Nanobody substitutions against an HPt domain-containing protein

A lysine projects from a helix of the target, an HPt domain-containing protein from Nitrospirota, into a cluster of aspartates on the starting nanobody. All structures and changes in binding described here are computed, and none has been measured.

Target sequence: MQNSGDTAPEWLEGDKKLFSGIKNIFIKNVPSQMERLKDAFASNDISTIELLSHSIKGAAAMIGAMPLKEEAGKVEQAAMESDLDNARVCFEGMEREFKKTLSALQSS

Starting nanobody: EVQLVESGGGQVETGGSLRLSCQASGSDFSTYDMAWFRQRPGKEREFVATIDSDDGSTTYGSSVKGRFTISRDNAKSTVYLQMNSLKPEDTAVYYCYAENSYGFSWGQGTQVTVSS

Structure prediction before any mutation:
């Protein structure tokens, strides 16, 4: 069974101080990106939804949080297709994976 | 958002030094946490160094600590990587990375080749 956010990329596993610095970049910045994404959904701002989901997908890839990367990609794709209803559905999964990822980073 | 362009790469002998620069444009540089990554031949991209936007604190990979220094100049919208005591295993494409609460960006990469 996969746990989102608790698998570090192999290239990071041998250097906990460097990984700590990189996870701190995520912890510092991505929660605000998620809050802005929620605001973009509240205002039906599809272009901002696309932009922020793309950004969070990239940040998830950076730390090796593959489930979050995948869910952010679904939101991004739905926004690119102007399918706001589907984007909202996918966003629920993205929020769950974000919380798992954030919890895993803060406990390591 | 922010656009990043690296420069300063090239070929250098073992024991030599290089200074990489990453010029940022298109947004407020002072809000970005900055990092350098590298991709050595046949390896995945790895973290090299980070510098915090708020207090300027830095972190380094163990293979480069003591030899490499990350720094930033907010007035010039530039982050630097000073690389001293270079070794053949430092041969890689070096990438600049920026992230703040609005998004992220990667540079295009600059090649560093350290010859024996």
């Amino acid at each position: 069974m996969q746990n989102s956010g608790d698998t570090a990329p192999e290239w990071l596993e041998g250097d906990k101080k460097l990984f700590s610095g990189i996870k701190n970049i995520f912890i510092k910045n991505v929660p605000s990106q998620m809050e802005r994404l929620k605001d973009a959904f509240a205002s039906n701002d599809i272009s901002t939804i696309e932009l922020l989901s793309h950004s969070i997908k990239g940040a998830a890839a950076m730390i090796g949080a593959m489930p979050l990367k995948e869910e952010a990609g679904k939101v991004e794709q739905a926004a690119m297709e102007s399918d706001l209803d589907n984007a909202r559905v996918c966003f629920e999964g993205m929020e769950r994976e974000f919380k798992k990822t954030l919890s895993a980073l803060q406990s390591s | 958002e922010v656009q990043l362009v690296e420069s300063g790469g090239g070929q250098v002998e073992t024991g030599g030094s290089l200074r990489l620069s990453c010029q940022a444009s298109g947004s407020d540089f002072s809000t970005y946490d900055m990092a350098w990554f590298r991709q050595r031949p046949g390896k995945e991209r790895e973290f090299v160094a980070t510098i915090d936007s708020d207090d300027g604190s830095t972190t380094y990979g163990s293979s480069v600590k003591g030899r490499f220094t990350i720094s930033r100049d907010n007035a010039k919208s530039t982050v630097y990587l000073q690389m001293n005591s270079l070794k053949p295993e430092d041969t890689a494409v070096y990438y600049c990375y920026a992230e703040n609460s609005y998004g992220f960006s990667w540079g295009q990469g600059t090649q560093v080749t350290v010859s024996s």

Numbering is sequential along each chain and follows no antibody scheme. The target lysine is K28, which forms salt bridges with binder D33 in CDR1 and D52 and D54 in CDR2. Framework residues of the binder cover target L18, I22 and M62, while CDR3 reaches target N29, Q33, R36 and S55. Each variant is made from, and compared with, the best design so far, called the template.

1. What does D33S/T50R do? Binder D33 pairs with target K28, hydrogen-bonds to N29 and lies against I25, which binder T50 in CDR2 also touches. Result: Computed binding goes down, and the starting design remains the template. The variant cannot be placed reliably, so its contacts are unknown. Removing a negative charge near target K28 while adding a positive one probably disfavors pairing.

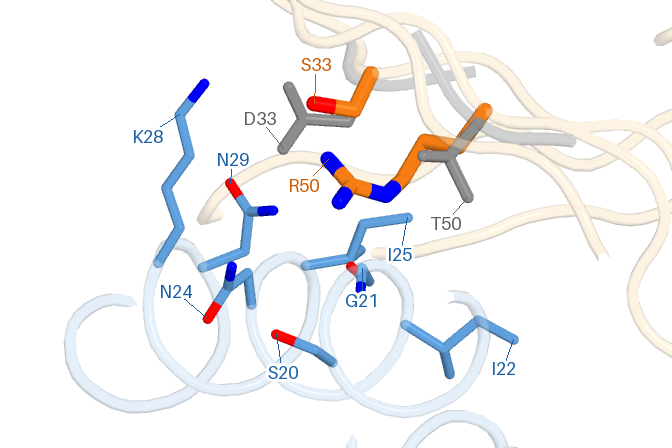
T50R and D33S laid onto the template's pose near target I25, K28 and N29, with old side chains gray, new ones orange and target residues blue. Each close-up shows one of several predicted models, with close polar atoms joined by dashes; the text follows the consensus of the predictions, so the two can differ.

2. How does A35V/Y102D fare? Binder A35 in CDR1 has no steady contact, whereas Y102 in CDR3 rests on target R36 and hydrogen-bonds to it. Result: Computed binding is essentially unchanged, and neither substitution is kept. Binder V35 grazes target I25, and D102 makes a backbone hydrogen bond with target R36. No salt bridge appears, which may explain why the added charge brings no evident benefit.

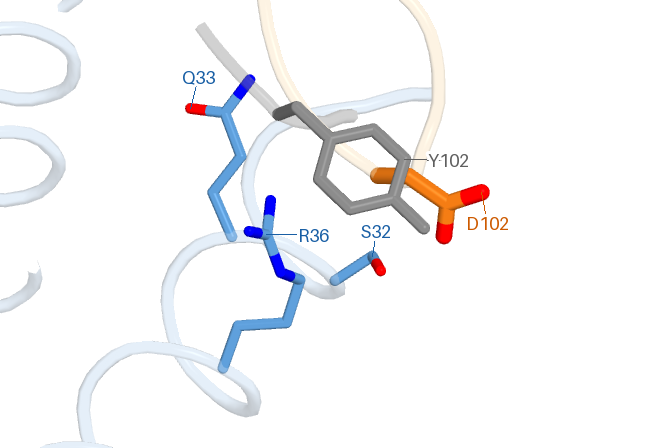
Y102D beside target S32, Q33 and R36.

3. Binder S53 in CDR2 hydrogen-bonds to target K28, and E99 in CDR3 lies against target I25 and N29. What follows from S53I/E99D? Result: The predicted effect is negative, so the template stays. No dependable binding geometry emerges. Isoleucine lacks the hydroxyl that serine offers the lysine, and the shorter aspartate may not reach as far across the target helix.

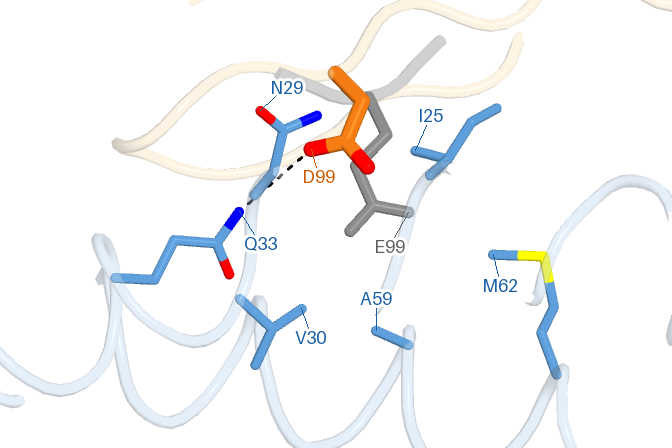
E99D among target I25, N29, V30 and Q33.

4. What happens with E99R/F104T? Both positions are in CDR3, where E99 meets target I25 and N29, and F104 covers target H54, S55 and G58. Result: The variant underperforms in silico and is dropped. Its placement is uncertain, but arginine may be hard to accommodate on the partly nonpolar surface around target I25. The small, branched threonine could also contribute.

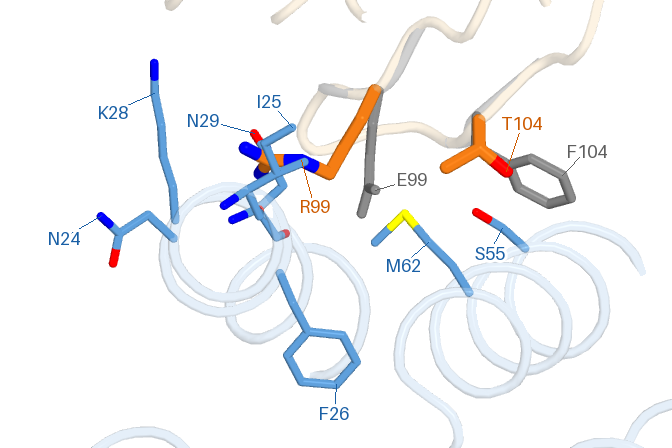
E99R and F104T laid onto the template's pose near target I25, N29 and S55.

5. Binder D33 engages target I25, K28 and N29, while S101 in CDR3 hydrogen-bonds to target N29 and R36. How does D33T/S101R compare? Result: Computed binding goes down, leaving the template unchanged. With no trustworthy complex to inspect, charge offers a plausible explanation: threonine cannot form the salt bridge to target K28, and arginine would bring a like charge toward target R36.

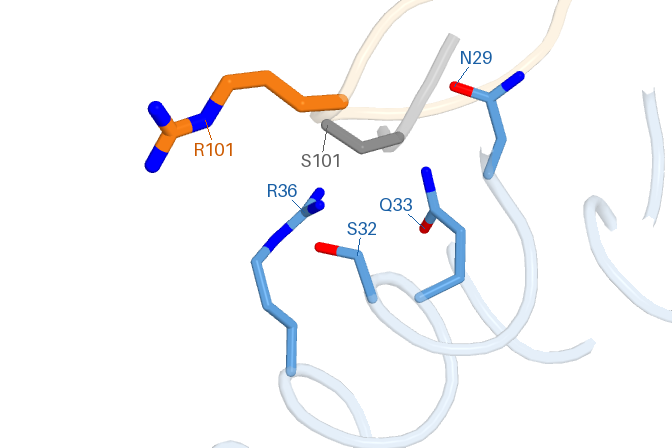
S101R beside target N29, S32, Q33 and R36.

6. What is the effect of D54W/E99R? Binder D54 forms a salt bridge with target K28, and E99 sits against target I25 and N29. Result: The predicted effect is negative, and the pair is discarded. The model settles on no clear arrangement. Replacing both acids makes the binder less negative, which probably suits this lysine-bearing helix poorly, although the added bulk could matter too.

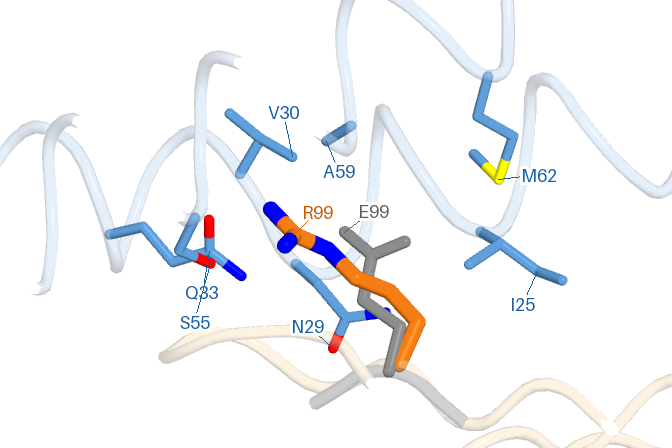
E99R laid onto the template's pose among target I25, N29, V30 and A59.

7. How does D33Q/S101T perform? Binder D33 contacts target I25, K28 and N29, and S101 bonds to target N29 and R36. Result: It underperforms the template in silico and is not retained. Its contacts cannot be assigned. Glutamine can hydrogen-bond but has no charge to offer the lysine, and threonine's branch may crowd a loop whose backbone runs close to the target.

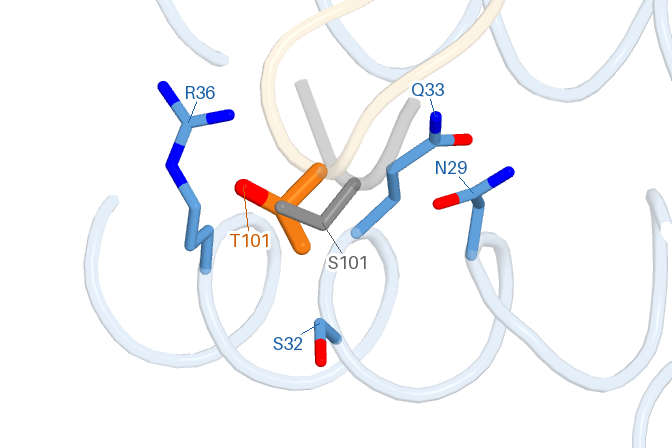
S101T near target N29, S32, Q33 and R36.

8. In CDR3, N100 makes a backbone hydrogen bond with target Q33, and G103 brushes target Q33 and S55. What does N100R/G103S change? Result: Computed binding goes down, and the template stands. The variant finds no convincing position. Both side chains grow, so crowding is possible, and the loop may need the backbone freedom of glycine.

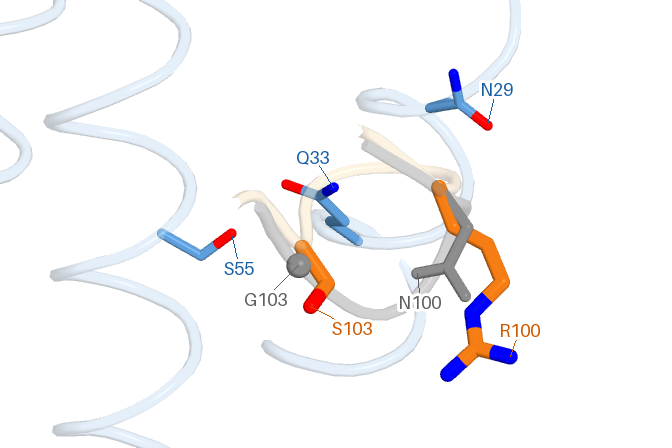
N100R and G103S laid onto the template's pose near target N29, Q33 and S55.

9. What comes of D33Q/F104H? Binder D33 pairs with target K28 and touches I25 and N29, while F104 lies over target H54, S55 and G58. Result: The predicted effect is negative, and the variant, which has no reliable placement, is set aside. Every replacement of binder D33 has accompanied a decline, suggesting that its salt bridge matters, though none was tested alone.

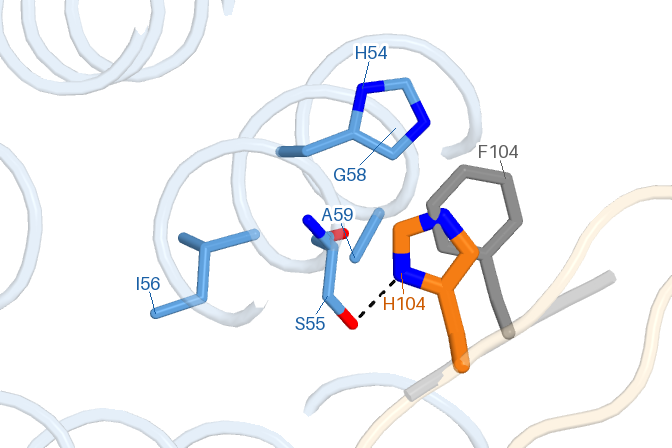
F104H beside target H54, S55 and G58.

10. Binder Y97 in CDR3 leans on target M62, and F104 covers target H54, S55 and G58. How does Y97W/F104Q fare? Result: The variant outperforms the starting design in silico and becomes the template. Binder W97 reaches target I25, Q104 rests on target S55, and T50 gains contact with target G21. The larger ring may cover nonpolar surface better, or glutamine may suit the polar serine, but their contributions cannot be separated.

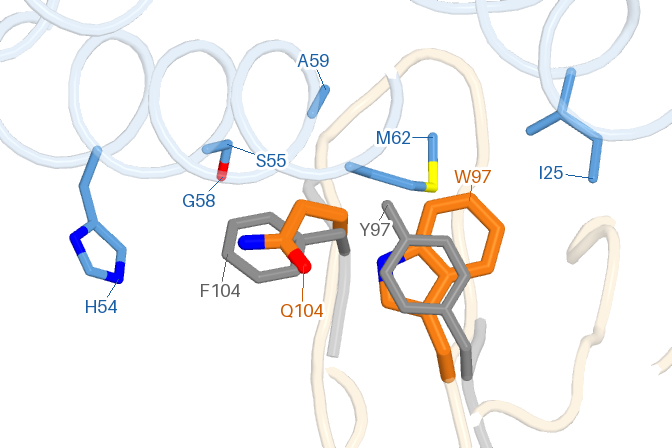
F104Q and Y97W with target I25, H54, S55, G58 and M62.

11. What does S53D/G103T do to this template? Binder S53 hydrogen-bonds to target K28, and G103 lightly touches target Q33 and S55. Result: Computed binding goes down, so neither is carried forward. The bound arrangement is unresolved. Another aspartate between binder D52 and D54 might repel its neighbors, while threonine could strain the loop at the former glycine.

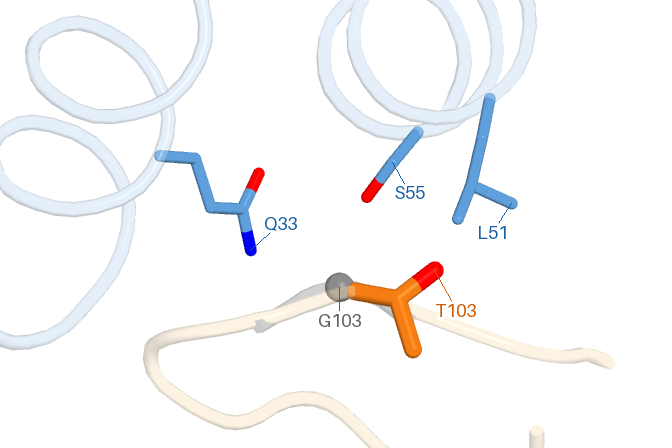
G103T near target Q33, L51 and S55.

12. Binder T59 in CDR2 sits against target G21, and N100 has a backbone hydrogen bond with target Q33. What follows from T59L/N100D? Result: The predicted effect is strongly negative, and the template is kept. No credible complex is available to explain the drop. Leucine may be too large for the close approach to the helix, or the new charge may disturb CDR3.

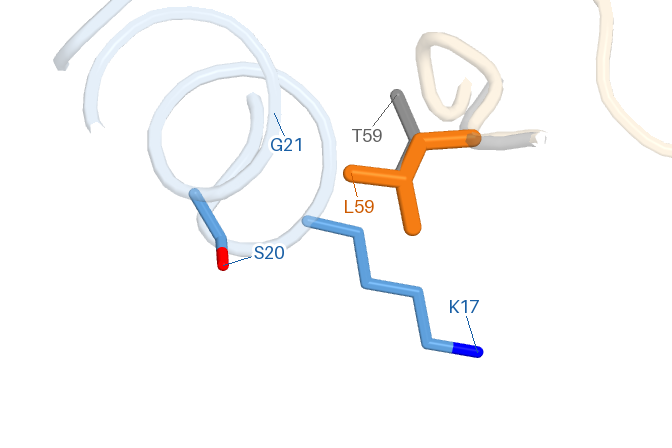
T59L laid onto the template's pose beside target K17, S20 and G21.

13. How does S101G/G103D compare? Binder S101 makes backbone hydrogen bonds with target N29 and R36, and G103 skims target Q33 and S55. Result: Computed binding goes down sharply, and the variant is dropped. Its contacts are uncertain, but moving the glycine plausibly changes how CDR3 bends. Serine, threonine and aspartate at binder position 103 have all accompanied losses, each alongside another substitution.

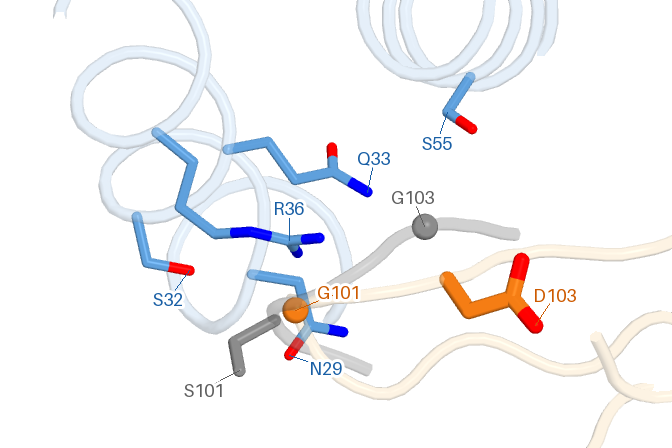
S101G and G103D with target N29, Q33, R36 and S55.

14. What happens with W97R/S101T? Binder W97 touches target I25, and S101 has backbone hydrogen bonds with target N29 and R36. Result: The variant underperforms by a wide margin in silico, so the template holds. It cannot be positioned with confidence. Arginine would put a charge against nonpolar surface, a likely cost, and the branched threonine may add to it.

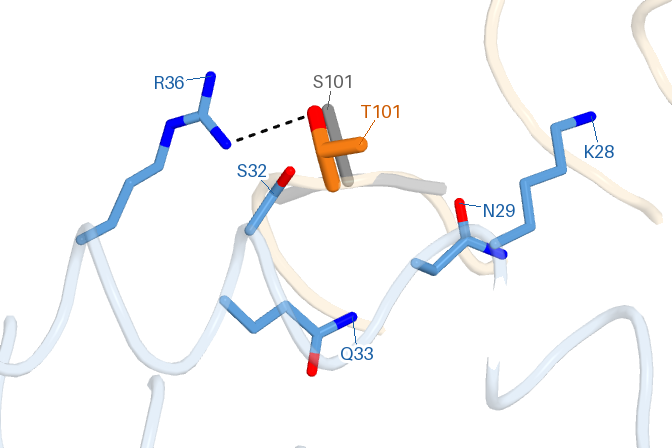
S101T beside target K28, N29, S32 and R36.

15. Binder E99 lies against target I25 and N29 and, in this template, hydrogen-bonds to target Q33. Binder S101 has backbone bonds with target N29 and R36. What does E99M/S101Q do? Result: Computed binding goes up, making this the new template. Binder M99 keeps contact with target I25 and N29 and extends to V30 and A59. Binder Q101 retains the backbone bond with target N29 only, and Y102 loses a hydrogen bond to target R36. Methionine filling nonpolar space between helices probably outweighs the lost polar contacts, although glutamine may share the credit.

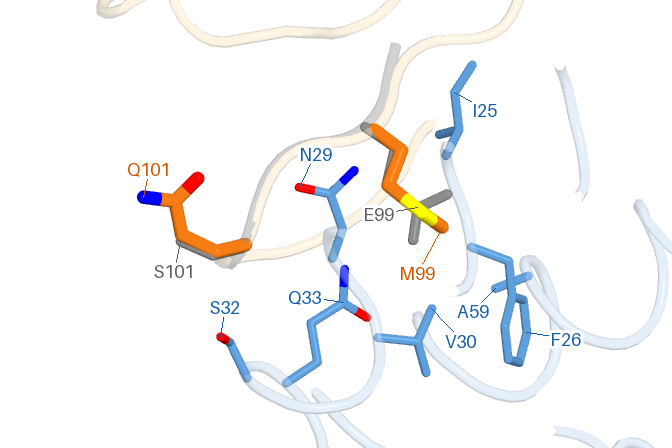
E99M and S101Q among target I25, N29, V30, S32 and A59.

16. How does W97Y/Y102L perform? Binder W97 now touches target I25 and M62, and Y102 rests on target R36 with a backbone hydrogen bond. Result: The predicted effect is positive, and both substitutions enter the template. The restored binder Y97 contacts target M62, L102 lies against target R36 without the hydrogen bond, and Q101 gains contact with target S32. Leucine may fit the arginine's hydrocarbon stem and let the loop settle. The reversal also suggests that tryptophan is dispensable in this setting.

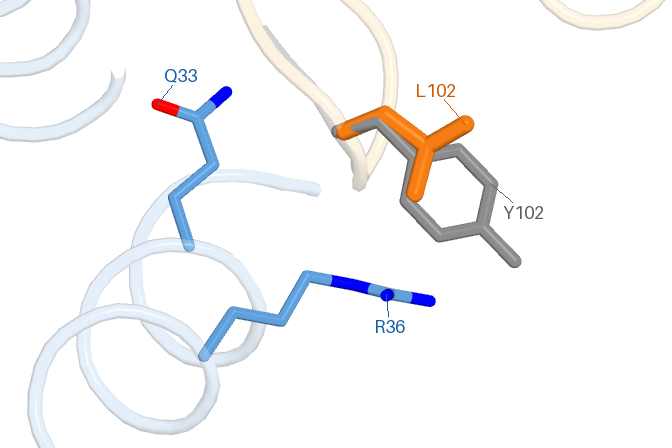
Y102L beside target Q33 and R36.

17. Binder Q101 touches target S32 and has a backbone hydrogen bond with N29, while Q104 touches target S55 and G58 and has a backbone bond with S55. What comes of Q101L/Q104M? Result: Computed binding goes down steeply, and the template is retained. Binder L101 lies against target N29 and S32 but loses the hydrogen bond. Binder M104 keeps its interactions with target S55 but leaves G58. These modest changes do not fully explain so large a drop, though nonpolar side chains may suit these polar surroundings poorly.

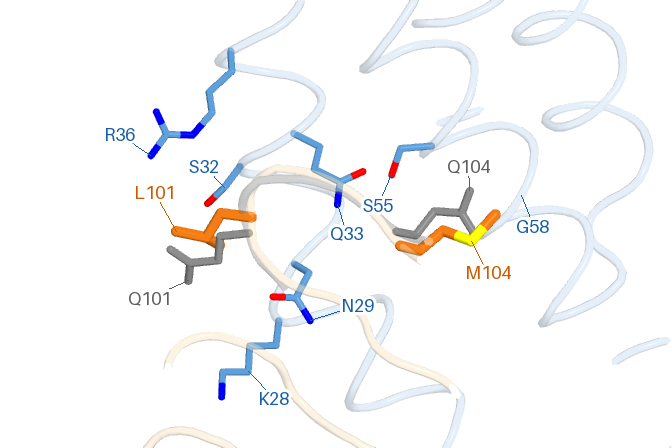
Q101L and Q104M with target N29, S32, S55 and G58.

The best design overall is variant 16, which differs from the start by E99M/S101Q/Y102L/F104Q, all in CDR3. It far outperforms the starting nanobody in silico, and its interface is predicted with moderate confidence.

Final nanobody: EVQLVESGGGQVETGGSLRLSCQASGSDFSTYDMAWFRQRPGKEREFVATIDSDDGSTTYGSSVKGRFTISRDNAKSTVYLQMNSLKPEDTAVYYCYAMNQLGQSWGQGTQVTVSS

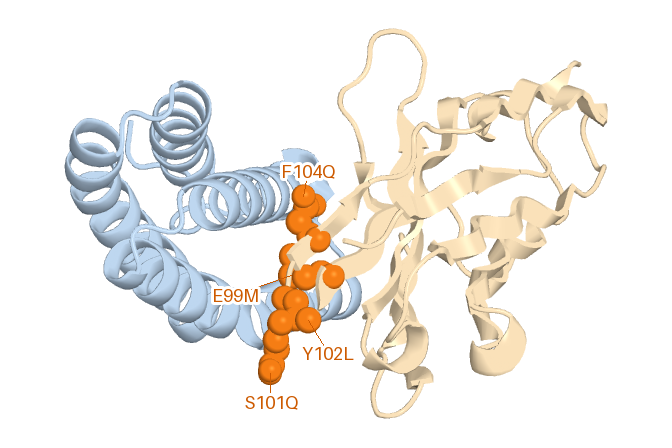
The whole final complex, with the target pale blue, the binder pale orange and side chains that differ from the start as orange spheres.

The predictions favor a binder that surrounds target K28 with acidic and hydroxyl side chains, supplied here by D33, D52, D54 and S53. The target's nonpolar surface takes aromatic and hydrophobic partners: binder F47 on target L18 and I22, binder F37 and Y97 on target M62, and binder M99 reaching target I25, V30 and A59. Further along CDR3, the favored combination has polar glutamines at 101 and 104, facing target S32 and S55, and leucine at 102 against target R36. Binder T50, T59, N100 and G103 stay as they began.

The predictions disfavor removing the acids around target K28, introducing arginine along this interface, replacing binder G103, and making both CDR3 glutamines hydrophobic. Because the substitutions came in pairs, these preferences are better supported as combinations than as rules for single positions.